The starting design is an antibody Fv modelled against an acyl carrier protein from Gloeobacter, with its two chains covering neighbouring patches of the target.

Target sequence: MAFIDNFDTDSRPAAPSPSAGPTLARLAQWLSEILDQPLVEADLHLPLIYVGIDSLMALEFKTRILKELGVDVPINLLFNLTSCVQLATLVQDALADHAVLEIQ

Starting design: VH: QVQLVQSGAEVKKPGASVKVSCKVSGYTITRYDIHWVRQAPGKGLEWMGGFFPLIDMPIYAQKFQGRVTMTEDTSTDTAYMELSSLRSEDTAVYYCATSYPGSPYPDIFDPWGRGTLVTVSS VL: QSALTQPPSASGSPGQSVTISCTGTSSDVLGYSPVSWYQQHPGKAPKLMIYEDSKRPSGVPDRFSGSKSGNTASLTVSGLQAEDEADYYCSSLDIFRSAIVFGTGTKVTVL

Predicted complex (target, then binder):
């Protein structure tokens, strides 16, 4: 954990927090646009199907993620019990590893 | 506080079907998911699937696809699990459980029903 | 397939601590999903002890604590009491298979 000291500025590594990073912010924005509704923090932890995504919206979301980030998320991850936060962590890991997501 | 009241024990022959009920008391069934988990004698817990009222759909574990049906009757606040083509290895206690209201995640179970013993024997 | 592996047994004397591990067979489950822990006494339904890795429902004593790092979760029971003798199961969501998975179970014995 990084600690902030009020003496001299010192550089401390922040604890990794992939669920709250720029990837989550982008996915949340695109999800809000696709649903045509604003999302609050609590919505990001609910399954995507509970925030109102349907199969056509899931396809649109998948296409957007692929186009903008180069990550191919399987459709059944988006139309299932996965939350936006879980998805963001998975996409962020894929970007870091330069890996393409696959369903077995 | 919500309570889950399950139907009584059943004895079935191989090839038959069983339908276990789970009545929700203390609240309406439509707010939370109802999951079904079984436990063979001396064995661990095995998730079979759940019914998700917000989308009016079940999601089944792959192992049970084609043999299980999960439904709800909102007029009686009762969930049902029906397992067909029974085999001896289906002998187990069958639990219903609800998603825990203190969390948005659907895979946290509290409370649980007391379980329904289903025995499959010739 | 993803599974959650636990040691089959653990033991401790009254007042001691016991720690139970829960490890995914791949990093795909616990790296993306929170873990829950259930206690089950013989003949009884499971009881939720820990959710979202480390949170306790109301009524669960603080001597039960949970943690998760990477693909391994841990439940620690400190101040061990006779009534803690039970089976313990971890559980999580496998988002790739849309399946809720339970660990293999750990029988805790109080010596």
């Amino acid at each position: 954990m990084a600690f902030i000291d009020n003496f001299d500025t010192d550089s401390r590594p922040a604890a990794p927090s992939p669920s709250a990073g720029p990837t989550l912010a982008r996915l949340a924005q695109w999800l809000s646009e696709i649903l045509d509704q604003p999302l609050v923090e609590a919505d990001l932890h609910l399954p995507l199907i509970y925030v109102g995504i349907d199969s056509l919206m899931a396809l649109e979301f998948k296409t957007r993620i692929l186009k903008e980030l180069g990550v191919d998320v399987p459709i059944n991850l988006l139309f299932n019990l996965t939350s936006c936060v879980q998805l963001a962590t998975l996409v962020q890991d894929a970007l870091a590893d330069h890996a393409v997501l696959e369903i077995q | 506080q919500v309570q889950l009241v399950q139907s009584g024990a059943e004895v079935k022959k191989p090839g038959a079907s069983v339908k276990v009920s789970c009545k929700v008391s203390g609240y309406t069934i439509t707010r939370y998911d109802i999951h079904w988990v079984r436990q063979a004698p001396g064995k661990g817990l095995e998730w079979m699937g759940g019914f998700f009222p917000l989308i009016d759909m079940p999601i089944y574990a792959q192992k049970f696809q084609g043999r299980v049906t999960m439904t709800e009757d909102t007029s009686t606040d009762t969930a049902y699990m029906e397992l067909s083509s029974l085999r001896s290895e289906d002998t187990a206690v069958y639990y219903c459980a609800t998603s825990y209201p203190g969390s948005p995640y659907p895979d946290i179970f509290d409370p649980w029903g007391r379980g329904t013993l289903v025995t499959v024997s010739s | 397939q993803s599974a959650l592996t636990q040691p089959p047994s653990a033991s401790g004397s009254p007042g001691q601590s016991v720690t139970i591990s829960c490890t995914g067979t791949s990093s795909d489950v616990l790296g993306y999903s929170p873990v829950s822990w259930y206690q089950q006494h013989p003949g009884k339904a499971p009881k939720l002890m820990i959710y979202e890795d480390s949170k306790r429902p109301s009524g669960v004593p603080d001597r039960f604590s949970g943690s998760k790092s990477g693909n391994t979760a841990s439940l620690t029971v400190s101040g061990l009491q006779a009534e803690d003798e039970a089976d313990y199961y971890c559980s999580s969501l496998d988002i790739f298979r849309s399946a809720i998975v339970f660990g293999t179970g750990t029988k805790v014995t109080v010596l």

Numbering runs sequentially along each chain rather than by an antibody convention. The heavy chain gathers around the target's helical Tyr50 and reaches His45 through CDR-H3. The light chain covers the target's Leu77, the loop bearing Asn80 and Leu81, and the helical face from Gln86 to Asp93.

All structures and binding outcomes here are computed estimates, and none has been measured. Each round makes replacements in the reference, the best design so far.

Round 1 combines heavy-chain Ile55Pro with light-chain Tyr32Pro and Ser33Thr. Ile55 rests on the target's Ile49, Tyr32 lies against Thr89 and Leu90 while hydrogen-bonding to Asp93, and Ser33 bonds to Gln86. The variant is predicted to engage the target far less strongly than the reference. No reliable pose emerges. Proline cannot supply tyrosine's hydroxyl, and it may also distort both loops.

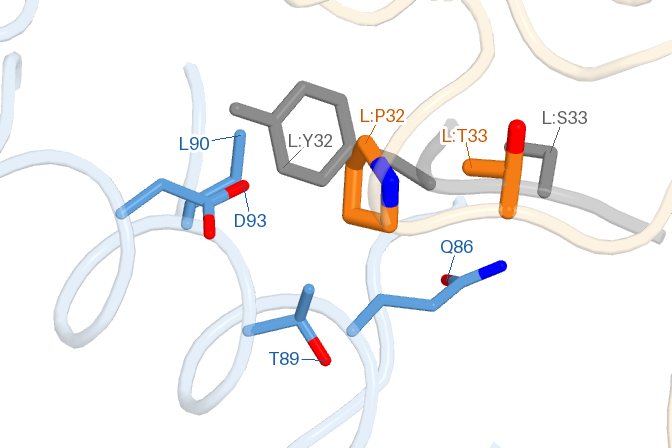
Light-chain Tyr32Pro and Ser33Thr by target Gln86, Thr89, Leu90 and Asp93, with old side chains gray, new ones orange and target residues blue. Dashes in these pictures mark polar contacts in a single prediction; a bond that most other predictions lack is treated as absent in the text.

Round 2 makes heavy-chain Ile55Lys and Pro104Ser and light-chain Phe96Ser. The old residues contact the target's Ile49, its His45 and Leu46, and its Leu77 and Leu90, respectively. Placed in the reference, these replacements shift predicted binding very unfavorably. The complex is left uncertain, plausibly because polar groups now face largely nonpolar partners.

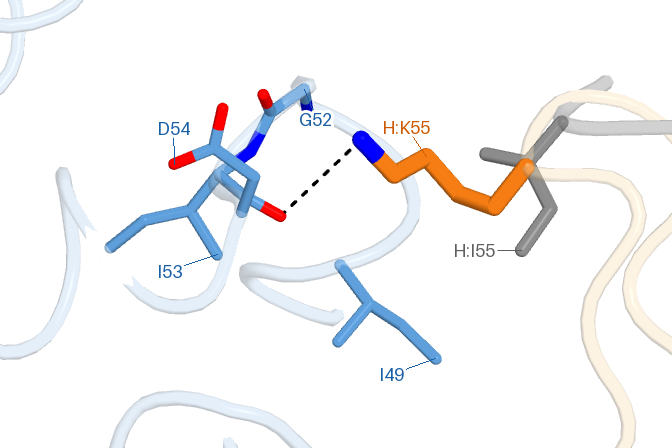
Heavy-chain Ile55Lys near target Ile49, Gly52, Ile53 and Asp54.

Round 3 pairs heavy-chain Ile55Trp with light-chain Ile95Tyr, at isoleucines that touch the target's Ile49 and Leu77, respectively. Modelling suggests much poorer binding. The variant finds no convincing placement, so one or both rings may be too bulky for the space.

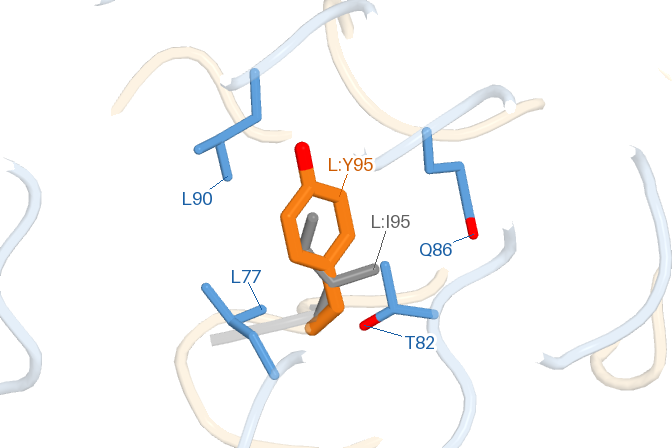
Light-chain Ile95Tyr, laid onto the earlier pose, with target Leu77, Thr82, Gln86 and Leu90.

Round 4 brings heavy-chain Ile59Leu and Pro104Ile and light-chain Tyr32His. Ile59 meets the target's Leu81, Pro104 its His45 and Leu46, and Tyr32 its Thr89, Leu90 and Asp93. All told, the variant is expected to bind far more weakly. Its pose is unresolved. Histidine may fall short of Asp93, though either heavy-chain replacement could be responsible.

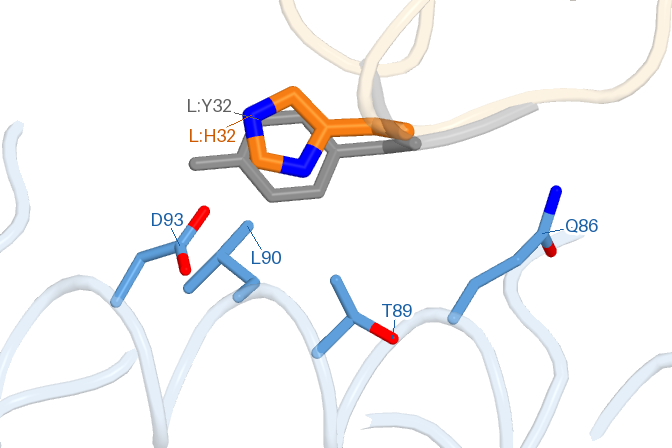
Light-chain Tyr32His, laid onto the earlier pose, with target Gln86, Thr89, Leu90 and Asp93.

Round 5 makes heavy-chain Tyr105His and light-chain Tyr32Lys and Leu93Gly. The tyrosines hydrogen-bond to the target's His45 and Asp93, respectively, and Leu93 leans on its Leu81. Where these replacements are made, predicted affinity drops steeply. No dependable structure results. Lysine could pair with aspartate, but it lacks a ring to cover Leu90, and glycine offers Leu81 no side chain.

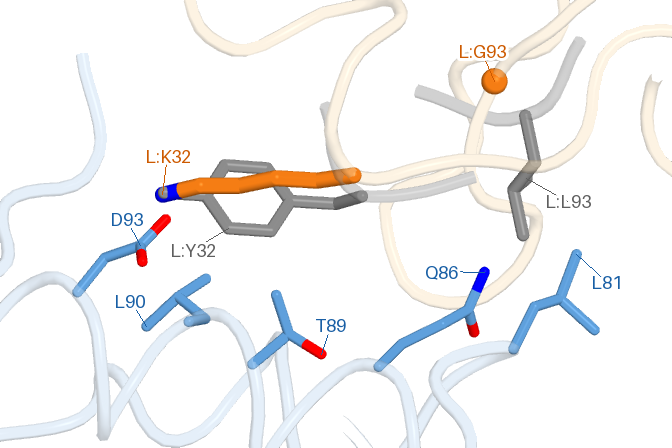
Light-chain Tyr32Lys and Leu93Gly, laid onto the earlier pose, with target Leu81, Gln86, Thr89, Leu90 and Asp93.

Round 6 tests light-chain Gly31His, at a CDR-L1 glycine that only grazes the target's Thr89. The variant is predicted to engage the target more strongly than the reference. His31 settles against Thr89 and Asp93 and hydrogen-bonds to the latter. The imidazole probably fills unused space while giving the carboxylate another partner. This design becomes the reference.

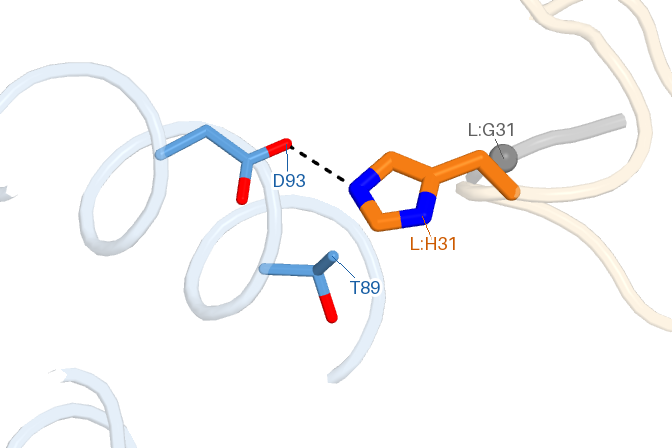
Light-chain Gly31His beside target Thr89 and Asp93.

Round 7 makes heavy-chain Pro104Leu and Tyr105Asp in CDR-H3. Pro104 touches the target's His45 and Leu46, and Tyr105 both bonds to and rests on His45. Together they shift computed binding unfavorably. Leu104 keeps only His45, Asp105 has no lasting contact, and heavy-chain Pro106 leaves the target's Pro47. The loop appears to loosen, perhaps because aspartate is too short to stand in for tyrosine.

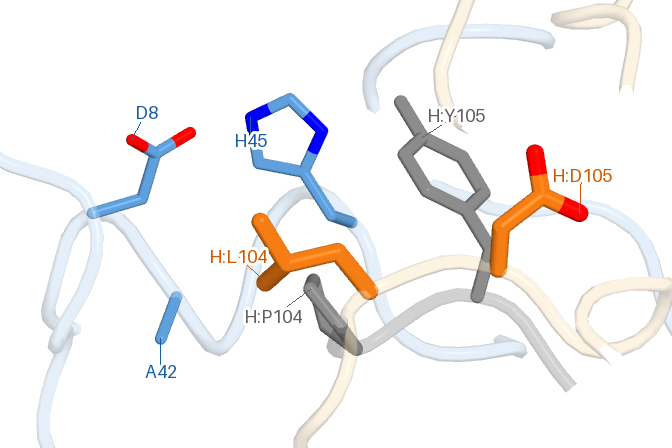
Heavy-chain Pro104Leu and Tyr105Asp, with the old binder laid onto the new pose, near target Asp8, Ala42 and His45.

Round 8 makes heavy-chain Phe52Trp and Leu54Met. Both old residues border the target's Tyr50, and Phe52 also reaches Leu81. Modelling suggests essentially unchanged binding. Both new side chains lie against Tyr50, and Trp52 adds a hydrogen bond to it but gives up Leu81. Gain and loss may cancel, and the reference stands.

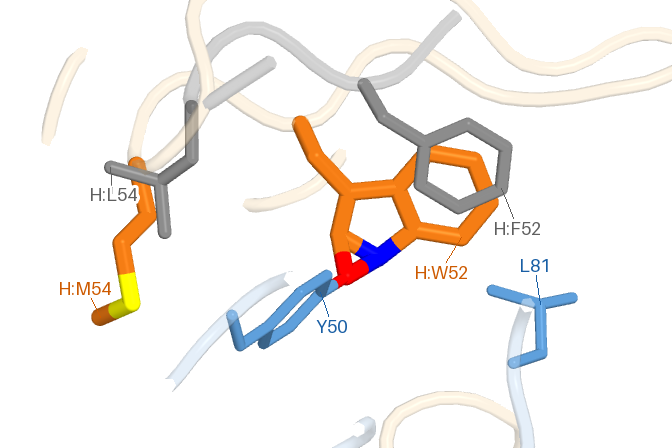
Heavy-chain Phe52Trp and Leu54Met with target Tyr50 and Leu81.

Round 9 tests heavy-chain Tyr100Arg, at a CDR-H3 position with no persistent target contact. All told, the variant is expected to bind about as before. Arg100 is likewise unengaged, though the pose moves: light-chain Ser98 gains packing against the target's Asn80, while His31 loses its packing against Asp93. The exchange seems even, and the replacement is not kept.

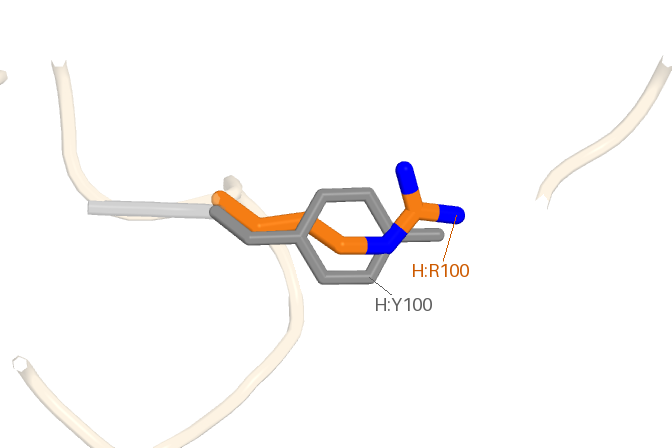
Heavy-chain Tyr100Arg, with no target residue near enough to draw.

Round 10 makes light-chain Leu93Asp and Phe96Gly in CDR-L3. Leu93 contacts the target's Leu81, and Phe96 spans its Leu77 and Leu90. With these replacements, predicted affinity falls sharply. The binder has no well-defined position, probably because a charge now faces one leucine and the others lose their aromatic cover.

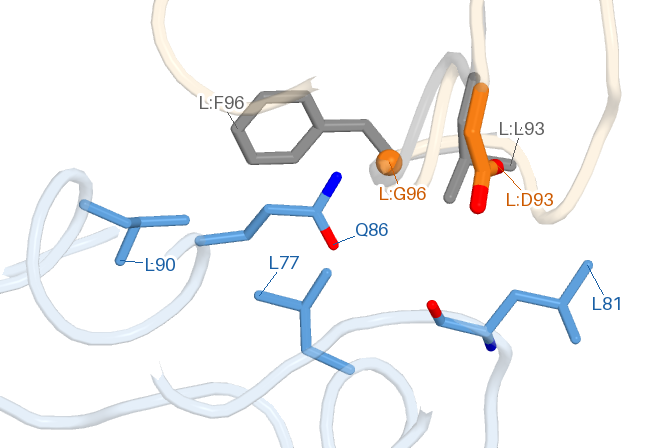
Light-chain Phe96Gly and Leu93Asp, laid onto the earlier pose, with target Leu77, Leu81, Gln86 and Leu90.

Round 11 combines heavy-chain Tyr100Arg with light-chain Arg56Ile and Ser98Asn. Only Ser98 has a steady contact, a hydrogen bond to the target's Asn80. The variant is predicted to engage the target more strongly than the reference. In a shifted pose, Asn98 lies against Asn80 and Leu81 and bonds to the Leu81 backbone. The backbone of light-chain Ile95 now bonds to Asn80, and heavy-chain Ile55 reaches Tyr50. Arg100 and Ile56 remain unengaged. The longer amide is a plausible contributor, although it is not tested alone, and all three replacements are carried forward.

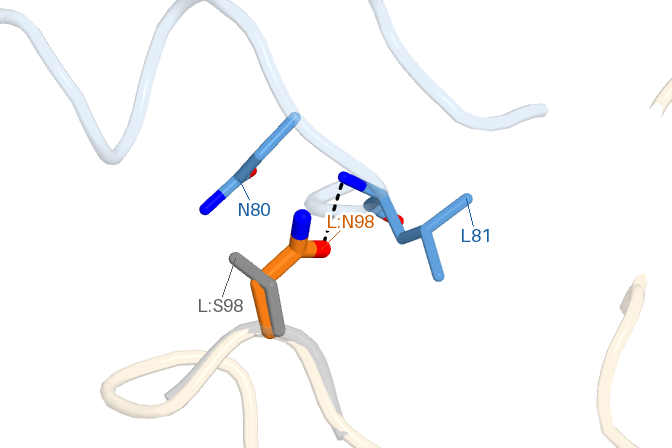
Light-chain Ser98Asn, with the old binder laid onto the new pose, beside target Asn80 and Leu81.

Round 12 makes heavy-chain Phe52Ile and Pro106Met and light-chain Tyr32Trp. Phe52 touches the target's Tyr50 and Leu81, Pro106 its Pro47, and Tyr32 its Thr89, Leu90 and Asp93. Placed in the reference, the set shifts predicted binding very unfavorably. No trustworthy pose is found. Tryptophan may not reproduce tyrosine's fit, or CDR-H3 may need the stiffness of its proline.

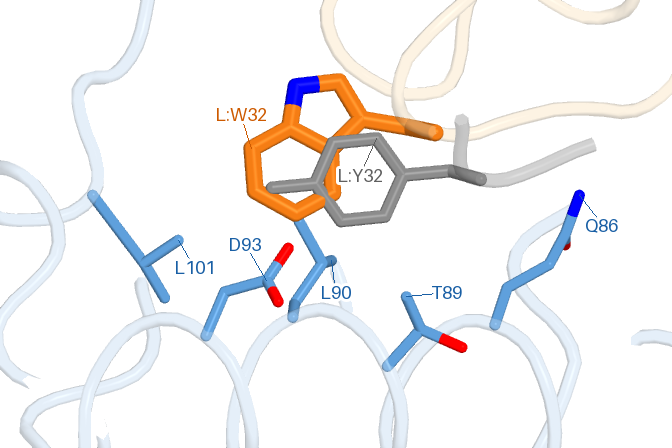
Light-chain Tyr32Trp with target Gln86, Thr89, Leu90, Asp93 and Leu101.

Round 13 tests heavy-chain Ser99Trp, at a small CDR-H3 residue without a stable target contact. Modelling suggests much poorer binding. Trp99 does reach the target's Tyr50, but the pose moves, separating heavy-chain Pro104 from Leu46 and light-chain Ile95 from Gln86. The indole probably acts as a wedge, gaining a contact at the expense of the wider fit.

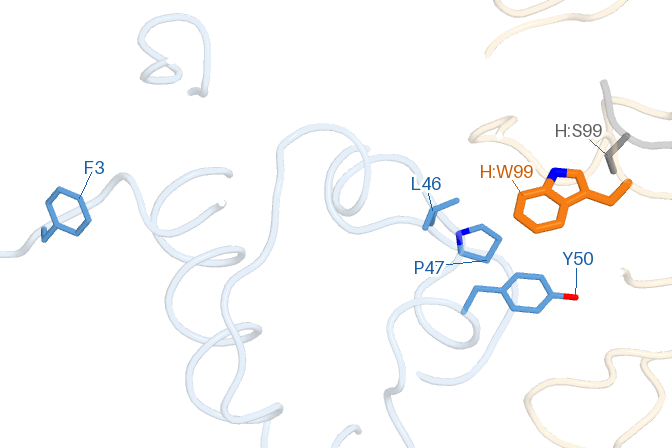
Heavy-chain Ser99Trp with target Phe3, Leu46, Pro47 and Tyr50.

Round 14 pairs heavy-chain Ile55Leu with light-chain Ser33Ile. Ile55 now touches the target's Ile49 and Tyr50, and Ser33 bonds to Gln86. All told, the variant is expected to bind far more weakly. Its placement is uncertain. Isoleucine cannot make serine's side-chain hydrogen bond, though the altered branching at position 55 may also matter.

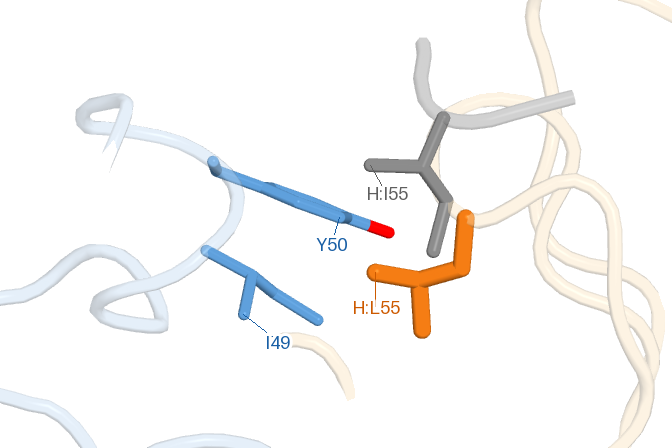
Heavy-chain Ile55Leu beside target Ile49 and Tyr50.

Round 15 makes heavy-chain Leu54Pro and Pro101Leu and light-chain Asn98Ser. Leu54 touches the target's Met1 and Tyr50, Pro101 has no regular partner, and Asn98 holds Asn80 and Leu81. Where these replacements are made, computed affinity slips. Pro54 keeps only Tyr50, Leu101 stays unengaged, and Ser98 bonds to Asn80 but misses Leu81. The pose shifts, and the Ile55 and Ile95 contacts gained in round 11 disappear. This fits a useful role for Asn98, although the proline changes cloud the comparison.

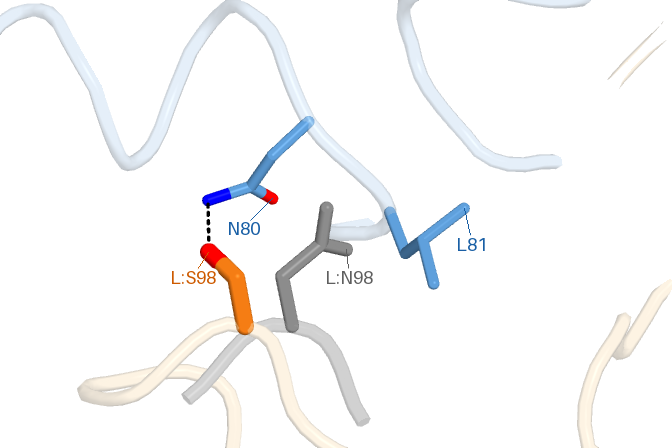
Light-chain Asn98Ser beside target Asn80 and Leu81.

Round 16 makes heavy-chain Tyr32Asn and Phe52Leu. This tyrosine, in CDR-H1, has no steady target contact, while Phe52 touches the target's Tyr50 and Leu81. The variant is predicted to engage the target more strongly than the reference. Asn32 stays unengaged, Leu52 keeps only Tyr50, and heavy-chain Ile55 leaves Tyr50 as the pose adjusts. These contacts do not explain the gain. Both replacements enter the reference.

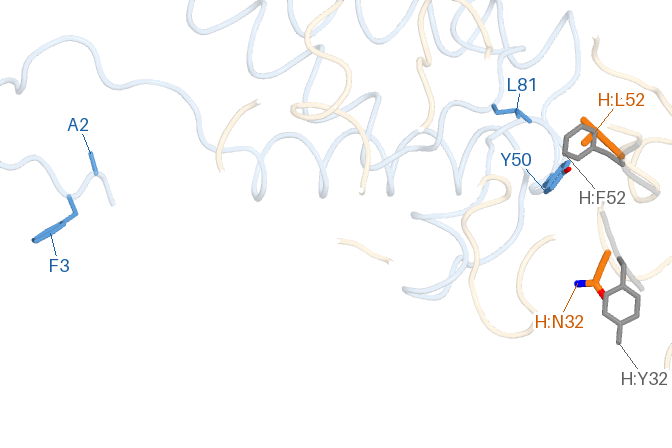
Heavy-chain Phe52Leu and Tyr32Asn with target Ala2, Phe3, Tyr50 and Leu81.

Round 17 makes heavy-chain Leu54Ile, Pro104Thr and Tyr105Arg. The old residues contact the target's Tyr50, its His45 and Leu46, and its His45, respectively. Placed in the reference, they leave predicted binding about where it was. Ile54 keeps Tyr50, Thr104 retains proline's partners and adds Ala42, and Arg105 bonds to the His45 backbone. Light-chain Phe96 loses the target's Ile103. The new side chains seem to do comparable work, and the reference stands.

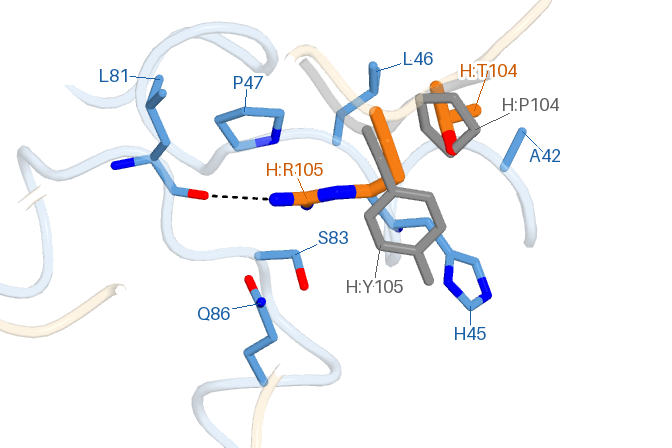
Heavy-chain Pro104Thr and Tyr105Arg, with the old binder laid onto the new pose, near target Ala42, His45, Leu46, Pro47, Leu81, Ser83 and Gln86.

The best design overall comes from round 16. It carries heavy-chain Tyr32Asn, Phe52Leu and Tyr100Arg and light-chain Gly31His, Arg56Ile and Ser98Asn. Its interface is confidently modelled, and it is predicted to bind far better than the starting design.

Final design: VH: QVQLVQSGAEVKKPGASVKVSCKVSGYTITRNDIHWVRQAPGKGLEWMGGFLPLIDMPIYAQKFQGRVTMTEDTSTDTAYMELSSLRSEDTAVYYCATSRPGSPYPDIFDPWGRGTLVTVSS VL: QSALTQPPSASGSPGQSVTISCTGTSSDVLHYSPVSWYQQHPGKAPKLMIYEDSKIPSGVPDRFSGSKSGNTASLTVSGLQAEDEADYYCSSLDIFRNAIVFGTGTKVTVL

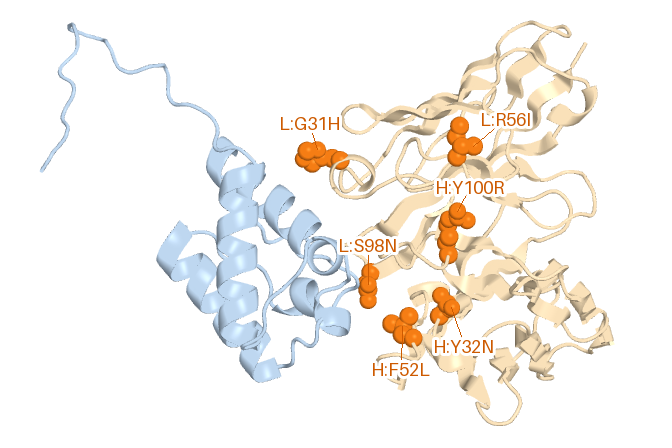
The final complex, with the target pale blue, the binder pale orange and side chains that differ from the start as orange spheres.

Against this target, the predictions favor nonpolar cover for its hydrophobic residues, bordered by hydrogen bonds. On the light chain, that means Leu93, Ile95 and Phe96 over the target's Leu77, Leu81 and Leu90. Around them, His31 and Tyr32 bond to Asp93, Ser33 to Gln86, and Asn98 to the Leu81 backbone. Of these, only His31 has its predicted benefit shown in isolation.

On the heavy chain, the predictions favor Asp33 bonding to the target's Tyr50, nonpolar side chains of some variety at 52 and 54, and isoleucines at 55 and 59 against Ile49 and Leu81. Near the target's His45, Leu46 and Pro47, they favor a compact residue at 104, a long hydrogen-bonding one at 105 and proline at 106.

They argue against tryptophan at heavy-chain 99 and against stripping the nonpolar side chains from CDR-L3. Every variant that replaces light-chain Tyr32 or heavy-chain Ile55 also fares far worse, so both are prudent to keep, though neither is ever changed alone.